The target was RimI from Burkholderiaceae, an enzyme that acetylates ribosomal protein S18. Its binding site combined the face of a helix, a nearby stretch where a loop enters another helix, and the exposed edge of a β-strand.

Target sequence: MSIEVREANLEDAEAIATVHVATWQAAYIGIIPEHFLNELTVAGRTAGWQKALGNGRIRVLLAHTGHVLVGWIAFGRSRDEDKDSQWAEVEAFYVLPSWWGKGVGRRLSDAVKMQLRDAGYKHVALWVLAENHRAIAAYRKLGFVHDGSSKSTQIGGASLVELRYHRALAD

Starting binder, a 69-residue minibinder: MEILNKDVSEETKARMRAVGEKIVAEAKKEYPGWSVNNVAVNMDASGEIGVFIIMIRDGEALALSYRSK

Predicted complex (target, then binder):
């Protein structure tokens, strides 16, 4: 199979939303409240992505093979108060479970690393749910390390902990 | 089936649903053993219809994107 990676535009909001809903409903069972997962809709997520892409702050690379959507990675400048202009952020990074272990995450991470280096960033960080052990293991394989920071976040009425991971872009 | 465009006529919605139903039928044939979980349909600025499908099977998910003229 041949995985193609390209930068998304506003017309891709539906595809991004479709992967988003499918991934959350497959990957977050037992971590995020089931009622919240069951209430996700492609329409609701599409509207959110149309706004995010339209304001120009966030960029997305989308992976697919033919009409099969595989995953995506969303990135931009860091929103964290303790980070300066040398820092980028991966805001979301999803690969559908049936594509795990097939190099898709590395393809997307490498493509984003190239884009971020070209834009002049020196570092990139992300936040990951502490209970999402599969994602943490995947980020470590991609060269990310925990920086000691954590924060609380509210999802579906539950208080969850996020951990920050980061890496340098020079390698 | 969700029609993603907010401000389209009922005639246009009917056409979009018909395209969506045809594409869903084709996807079911291509992916036997998978169940349709979610279908969304949009029309872009050029009038091209996109059909977005989530299919599920034994805890697995497929996300599919189709275009029709």
């Amino acid at each position: 199979m041949s995985i193609e990676v390209r930068e998304a535009n506003l017309e891709d909001a539906e595809a991004i939303a479709t992967v988003h809903v499918a991934t959350w409903q497959a990957a977050y069972i037992g971590i995020i409240p089931e009622h919240f997962l069951n209430e996700l809709t492609v329409a609701g997520r599409t509207a959110g992505w149309q706004k995010a892409l339209g304001n120009g702050r966030i960029r997305v690379l989308l992976a697919h093979t033919g009409h099969v959507l595989v995953g995506w990675i969303a990135f931009g400048r860091s929103r964290d108060e303790d980070k300066d202009s040398q820092w980028a952020e991966v805001e979301a990074f999803y690969v559908l479970p049936s594509w795990w272990g097939k190099g898709v995450g590395r393809r997307l991470s490498d493509a984003v690393k190239m884009q971020l280096r070209d834009a002049g960033y020196k570092h990139v960080a992300l936040w990951v749910l502490a209970e999402n052990h599969r994602a943490i293991a995947a980020y470590r394989k991609l060269g990310f390390v925990h920086d000691g920071s954590s924060k609380s976040t509210q999802i579906g009425g539950a208080s969850l902990v996020e951990l920050r991971y980061h890496r340098a872009l020079a390698d | 089936m969700e029609i993603l465009n907010k401000d389209v006529s009922e005639e246009t919605k009917a056409r979009m649903r018909a395209v969506g139903e045809k594409i869903v039928a084709e996807a079911k044939k291509e992916y036997p053993g998978w169940s349709v979980n979610n279908v969304a349909v949009n029309m872009d600025a050029s009038g091209e219809i996109g059909v977005f499908i989530i299919m599920i099977r034994d805890g697995e998910a497929l996300a599919l994107s189709y275009r029709s003229k």

The binder laid a three-stranded sheet across the target helix, with F52 and I54 on its middle strand. Its third strand paired with the target's backbone at H67 and L69. All structures and binding changes here were computed from modelled interfaces, not measured. Each design was compared with the parent sequence, meaning the best one up to that point.

## Design 1: N42K and A63M

Binder N42 hydrogen-bonded to target E14. Binder A63 lay against target V19 and L69 and paired with the L69 backbone. The prediction flagged a large affinity loss for N42K with A63M, and the parent stayed. No reliable bound structure emerged. Lysine should suit a neighbouring glutamate, so suspicion fell on methionine crowding the strand pairing, though neither change was tested alone.

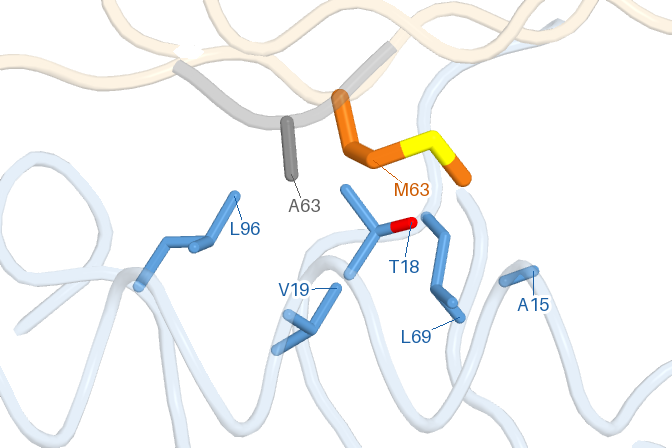
A63M near target T18, V19 and L69, with the old side chain gray, the new one orange and target residues blue. Here and below, any dashes link polar atoms that lie close in one sampled model; the description keeps to bonds found in a majority of the models.

## Design 2: Y31L and L62I

Binder Y31 hydrogen-bonded to target H67, while binder L62 only grazed target V68. With Y31L and L62I included, the binder was expected to fall far short of the parent sequence, and both were dropped. Its placement became uncertain. Leucine has no hydroxyl or other polar group, so losing the bond to H67 was one plausible cause.

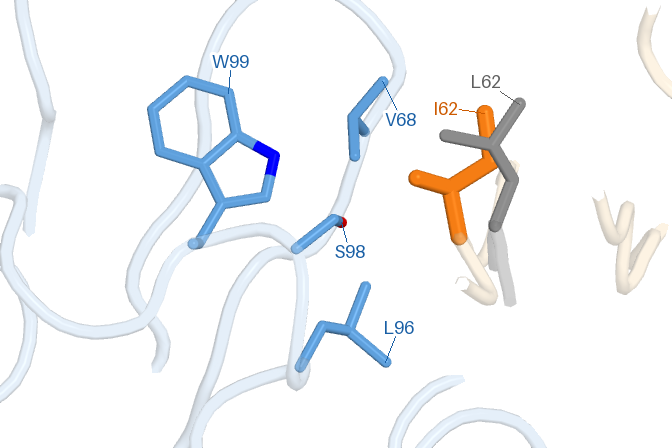
L62I near target V68, L96 and S98.

## Design 3: N42R and F52W

Binder N42 touched target E14, and binder F52 covered target E14, A15 and T18. As for N42R with F52W, predicted binding improved, and this became the parent sequence. R42 formed a salt bridge with E14, while W52 covered the same residues as the phenylalanine had. Charge pairing and a broader ring on the helix face could each have helped.

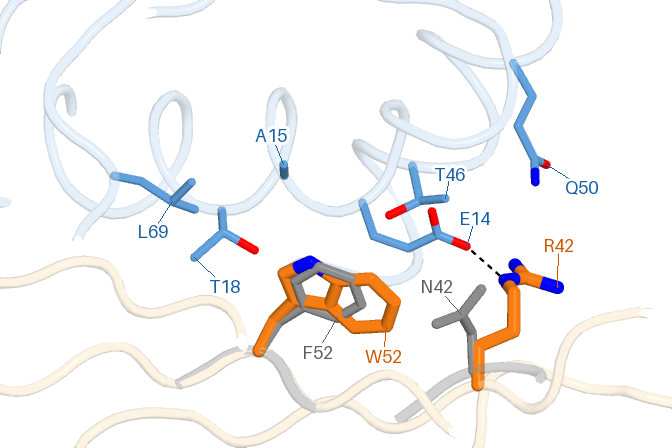
F52W and N42R near target E14, A15 and T18.

## Design 4: N37W, W52Y and S65F

Binder N37 hydrogen-bonded to target Q25, W52 rested on the target helix, and S65 paired with the target H67 backbone beside L69. In this binder, N37W, W52Y and S65F sharply reduced computed binding and were discarded. The complex could not be modelled with confidence. A polar contact, ring area and clearance at the strand edge were all potentially at stake.

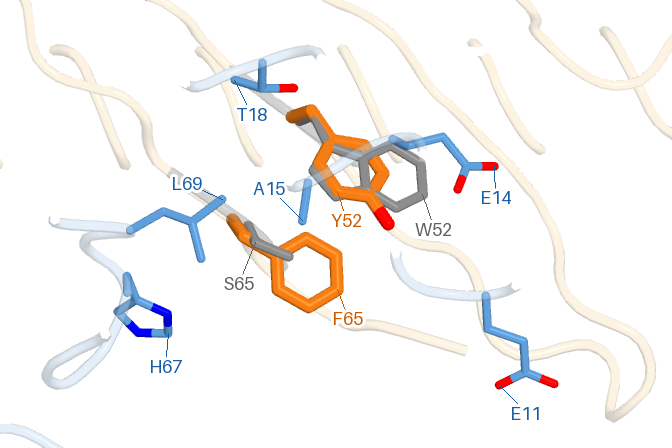
W52Y and S65F near target A15, T18, H67 and L69.

## Design 5: N38I and I54M

Binder N38 brushed target V42, and binder I54 nestled against target T18, V21 and A22. Judged against the parent sequence, the N38I and I54M variant had a far looser predicted hold, so it was set aside. No dependable binding mode was found. Isoleucine is branched and fairly rigid, and the flexible methionine may have fitted that helical patch less well.

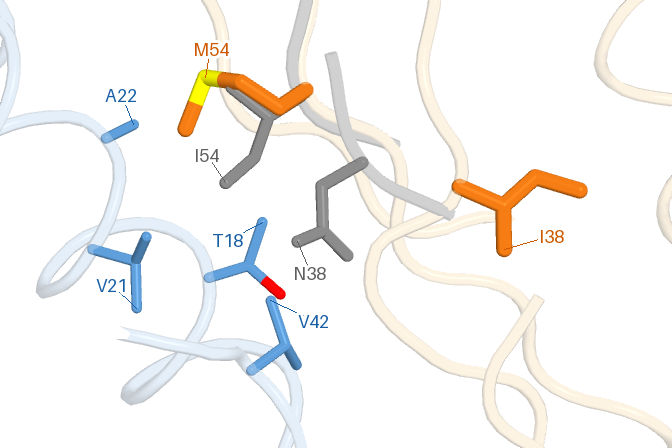
I54M and N38I, laid onto the earlier design's pose, near target T18, V21, A22 and V42.

## Design 6: E2I and W52Q

Binder E2 made only light contact with target T41, V42 and A43, whereas binder W52 lay over target E14, A15 and T18. E2I with W52Q drew a flag for a large predicted affinity loss and went no further. The model gave no trustworthy arrangement. Exchanging a broad aromatic surface for a narrow polar chain seemed the likelier problem.

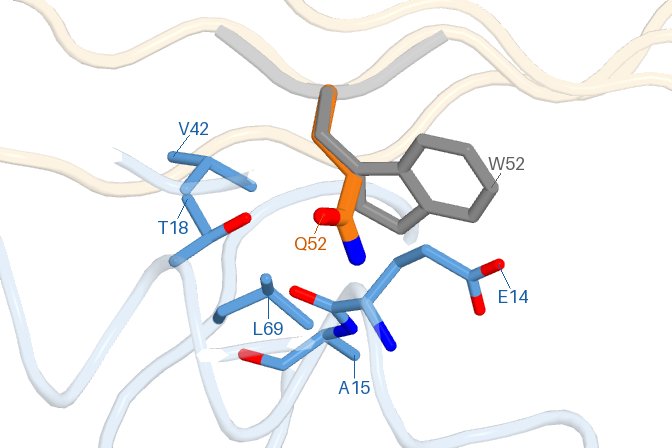
W52Q, laid onto the earlier design's pose, near target E14, A15 and T18.

## Design 7: I54L, S65Q and Y66H

Binder I54 sat on the target helix, while S65 and Y66 both met target H67. As long as it carried I54L, S65Q and Y66H, the binder was predicted to trail the parent sequence badly, and the parent stood. Where it would sit was unresolved. Leucine matches isoleucine in size but branches farther out, which may have mattered, as may the longer side chain at 65.

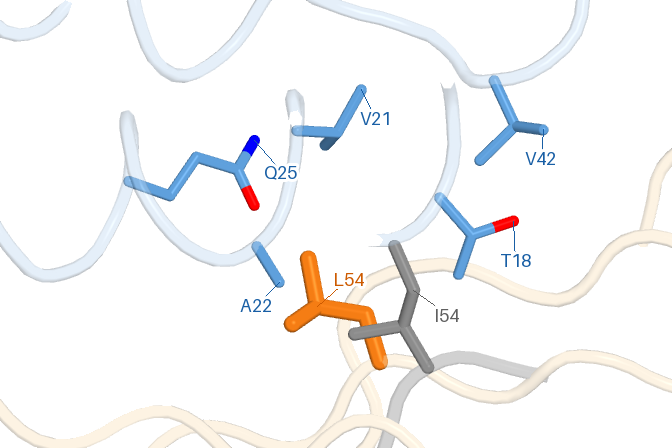
I54L near target T18, V21 and A22.

## Design 8: E2V, N38H and A63V

Binder E2 and N38 skimmed the region around target V42, and binder A63 adjoined target V19 and L69. With E2V, N38H and A63V, modelled binding suffered heavily, and none was kept. There was no credible complex to inspect. Valine ordinarily suits a strand, so any harm at 63 probably came from its extra bulk.

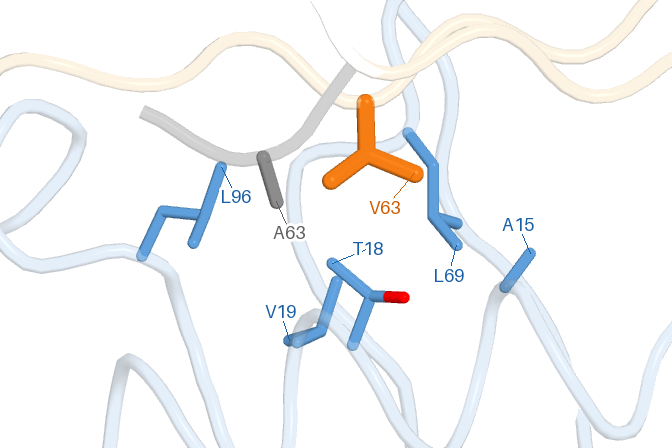
A63V near target T18, V19 and L69.

## Design 9: W52F, I54T and A63P

Binder W52 and I54 covered the target helix, and A63 paired with target L69. Together, W52F, I54T and A63P greatly weakened predicted binding, leaving the parent in place. No convincing pose remained. Proline lacks the backbone NH used in strand pairing, and the other changes shrank the nonpolar surface, so several causes were plausible.

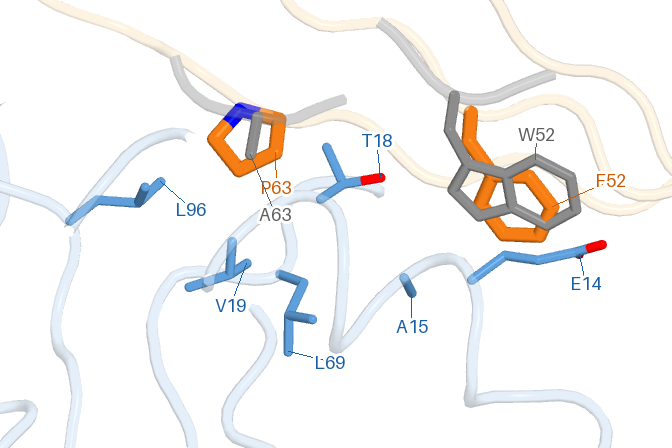
A63P and W52F near target A15, T18, V19 and L69.

## Design 10: E2D, N38L and L64I

Binder E2 and N38 lay at the fringe of target V42, and binder L64 leaned on target V68. Relative to the parent sequence, the computed grip of the E2D, N38L and L64I variant was much looser, and it was abandoned. Its position was poorly defined. The earlier contacts did not explain so large an effect from such modest changes.

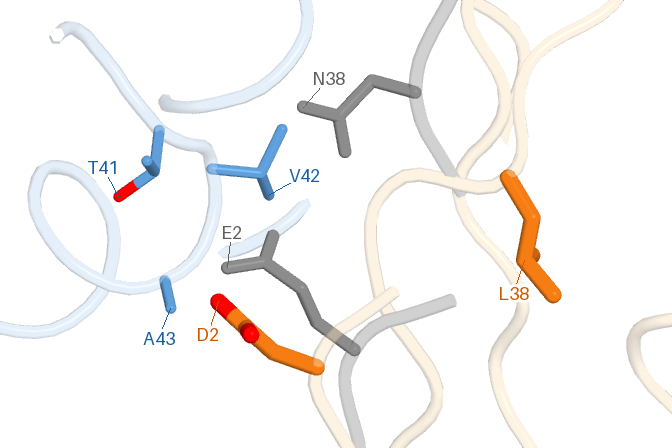
E2D and N38L, laid onto the earlier design's pose, near target T41, V42 and A43.

## Design 11: E2D, N38D and G50R

Binder E2 and N38 again began with only glancing contacts around target V42, and binder G50 had no lasting contact. The prediction flagged an affinity gain for E2D, N38D and G50R, which all entered the parent sequence.

D2 settled against target A43. D38 touched target T41 and hydrogen-bonded to the V42 backbone, while R50 engaged target E11 through both a salt bridge and a backbone hydrogen bond. Binder I54 also reached target V42, and binder L64 reached target H67. Aspartate suits the exposed backbone NH groups at the start of a helix, and arginine complements an acidic patch, so either could have contributed. E2D had also appeared in design 10, so it evidently did not guarantee a gain.

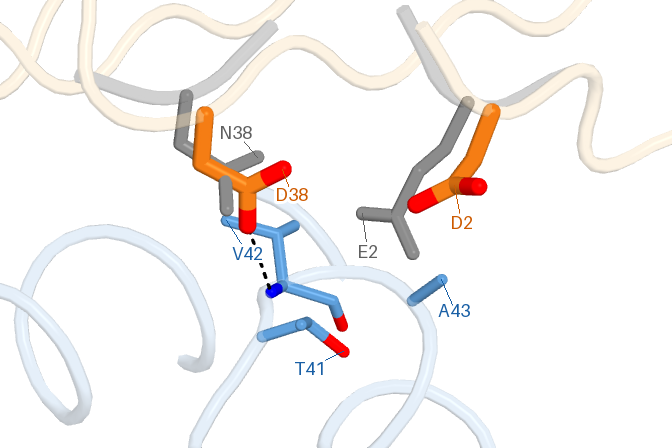
N38D and E2D near target T41, V42 and A43.

## Design 12: R42Q and L64M

Binder R42 now formed salt bridges with target E11 and E14, and binder L64 contacted target H67 and V68. Carrying R42Q and L64M, the binder was expected to underperform the parent sequence by a wide margin, and neither was retained. It could not be placed reliably. Glutamine can hydrogen-bond but is uncharged, so the lost salt bridges offered one explanation.

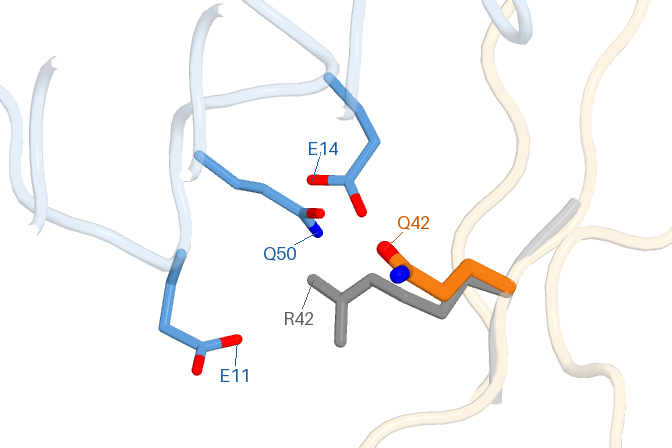
R42Q, laid onto the earlier design's pose, near target E11 and E14.

## Design 13: S35K, I56M and S65A

Binder S35 and I56 had no persistent target contacts, while S65 paired with the target H67 backbone and touched L69. On S35K, I56M and S65A, the verdict was improved predicted binding, and all three were carried forward.

M56 reached target Q25 and A26, A65 preserved the serine's contacts, and K35 still had no regular partner. Methionine's longer reach plausibly extended coverage of the helix, though the changes were not separated. The pairing at 65 used backbone atoms and so needed no hydroxyl.

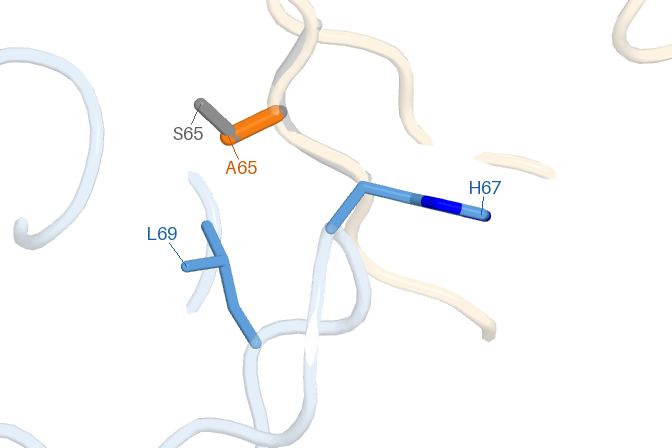
S65A near target H67 and L69.

## Design 14: A40V, I53V and I54Y

Binder A40 touched target V42, I53 grazed target T18, and I54 fitted among target T18, V21, A22 and V42. In this binder, A40V, I53V and I54Y cut modelled binding steeply and were rejected. No clear docking arrangement survived. Larger side chains at both 40 and 54 may have overfilled the space around V42.

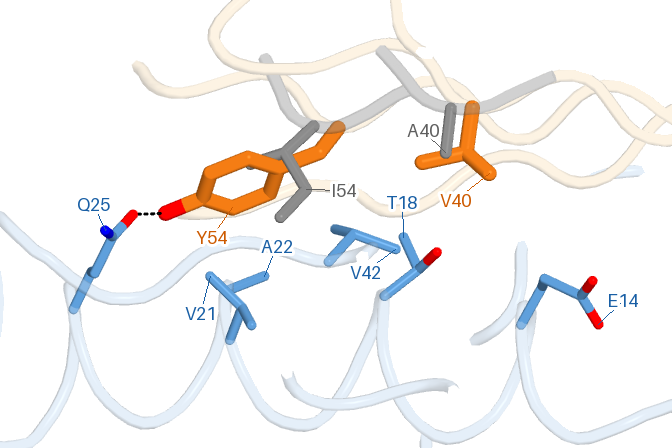
I54Y and A40V near target T18, V21, A22 and V42.

## Design 15: E60W, A61L and Y66H

Binder E60 just reached target A26, A61 sat against target A22, and Y66 rested on target H67. Compared with the parent sequence, the E60W, A61L and Y66H variant was predicted to hold far more loosely, so the parent remained. The bound structure was uncertain. Added bulk at 60 and 61 may have pushed the sheet away from the helix.

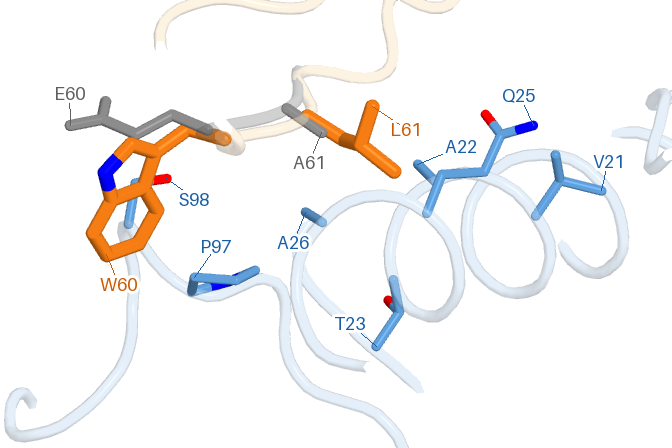
A61L and E60W, laid onto the earlier design's pose, near target A22, Q25 and A26.

## Design 16: R50I and L64M

Binder R50 engaged the side chain and backbone of target E11, and binder L64 lay on target V68. R50I with L64M raised a flag for a large computed affinity loss and was not adopted. No well-supported complex resulted. Isoleucine could not replace arginine's polar bonds, but L64M was shared with design 12 and might have contributed to both losses.

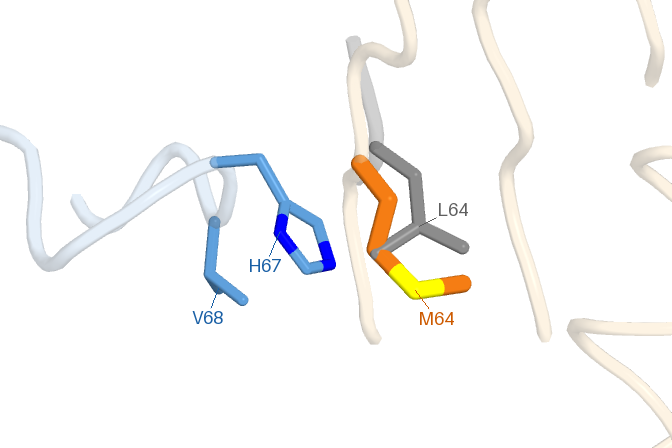
L64M near target H67 and V68.

## Design 17: R50N, W52Y and Y66H

Binder R50 bridged to target E11, W52 covered target E14, A15 and T18, and Y66 lay against target H67. With R50N, W52Y and Y66H present, the binder was predicted to underperform the parent sequence, which was kept.

This time the complex could be examined. N50 had no stable contact, and Y52 retained E14 and A15 but lost T18. H66 still touched target H67, although binder Y31 lost its hydrogen bond there. Shorter reach at 50 and 52 probably contributed, and histidine at 66 did not in itself prevent docking.

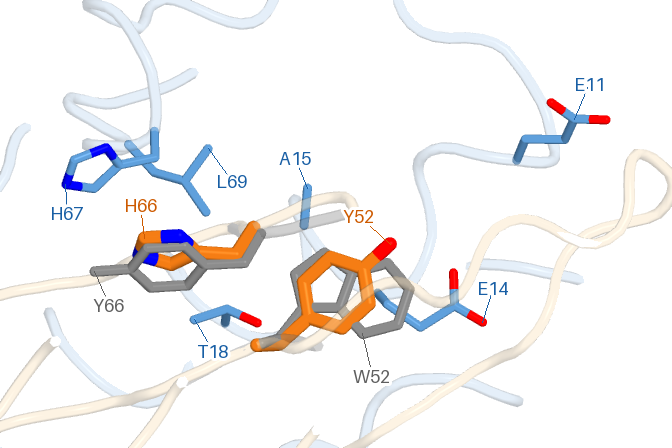
W52Y and Y66H near target E14, A15, T18 and H67.

## Design 18: D38Y and W52F

Binder D38 touched target T41 and V42 and bonded to the V42 backbone, while binder W52 spanned target E14, A15 and T18. Under D38Y and W52F, predicted binding suffered greatly, and the parent was unchanged.

Y38 kept the aspartate's contacts and added a hydrogen bond to the target A43 backbone, but F52 lost T18. Binder D2, I54 and M56 also lost touch with target A43, V42 and Q25, respectively. Phenylalanine had reached T18 in the starting binder, so ring size alone was an incomplete explanation; the bulky tyrosine may have shifted the sheet.

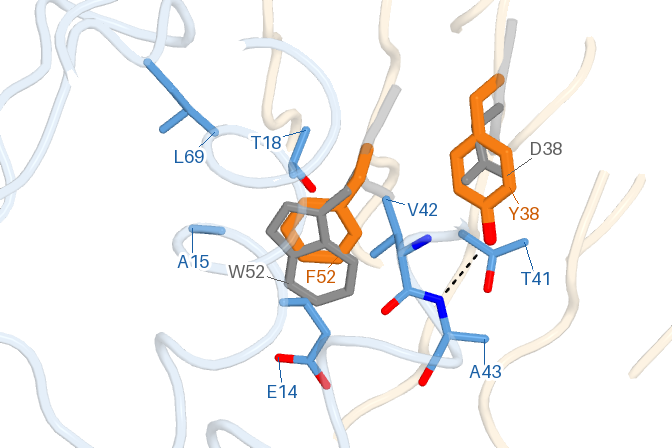
W52F and D38Y near target A15, T18, V42 and A43.

## What the target favored

The best binder overall was design 13, predicted to bind far better than the start, with a confidently modelled interface. It carried E2D, S35K, N38D, N42R, G50R, F52W, I56M and S65A.

Final sequence: MDILNKDVSEETKARMRAVGEKIVAEAKKEYPGWKVNDVAVRMDASGEIRVWIIMMRDGEALALAYRSK

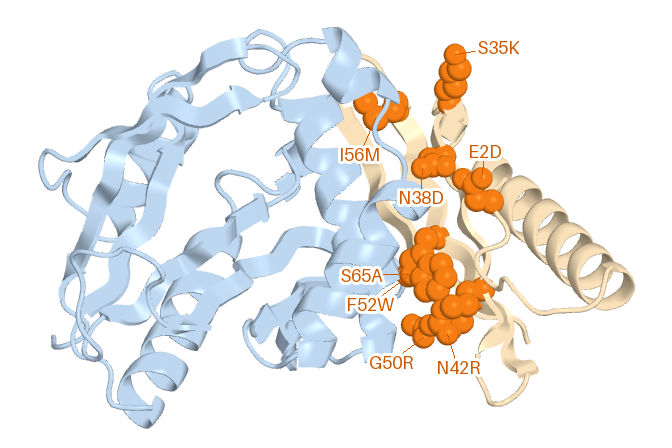
The whole final complex, with the target pale blue, the binder pale orange and side chains that differ from the start as orange spheres.

Because changes always came in groups, each preference was an inference. The predictions favored arginines at binder 42 and 50, facing target E11 and E14. Along the same helix they favored continuous nonpolar cover: tryptophan at 52 over target A15 and T18, isoleucine at 54 against V21 and A22, and methionine at 56 reaching Q25 and A26. Near the start of the target's V42 helix, they favored aspartate at binder 38.

At the strand edge, they favored intact backbone pairing with target H67 and L69, with small side chains at binder 63 and 65, leucine at 64, and Y31 bonding to H67. The changes to avoid, on these predictions, were added bulk at binder 38, 40, 61, 63 or 65, proline in the paired strand, loss of either arginine, and replacement of W52 or I54, even by a close chemical relative.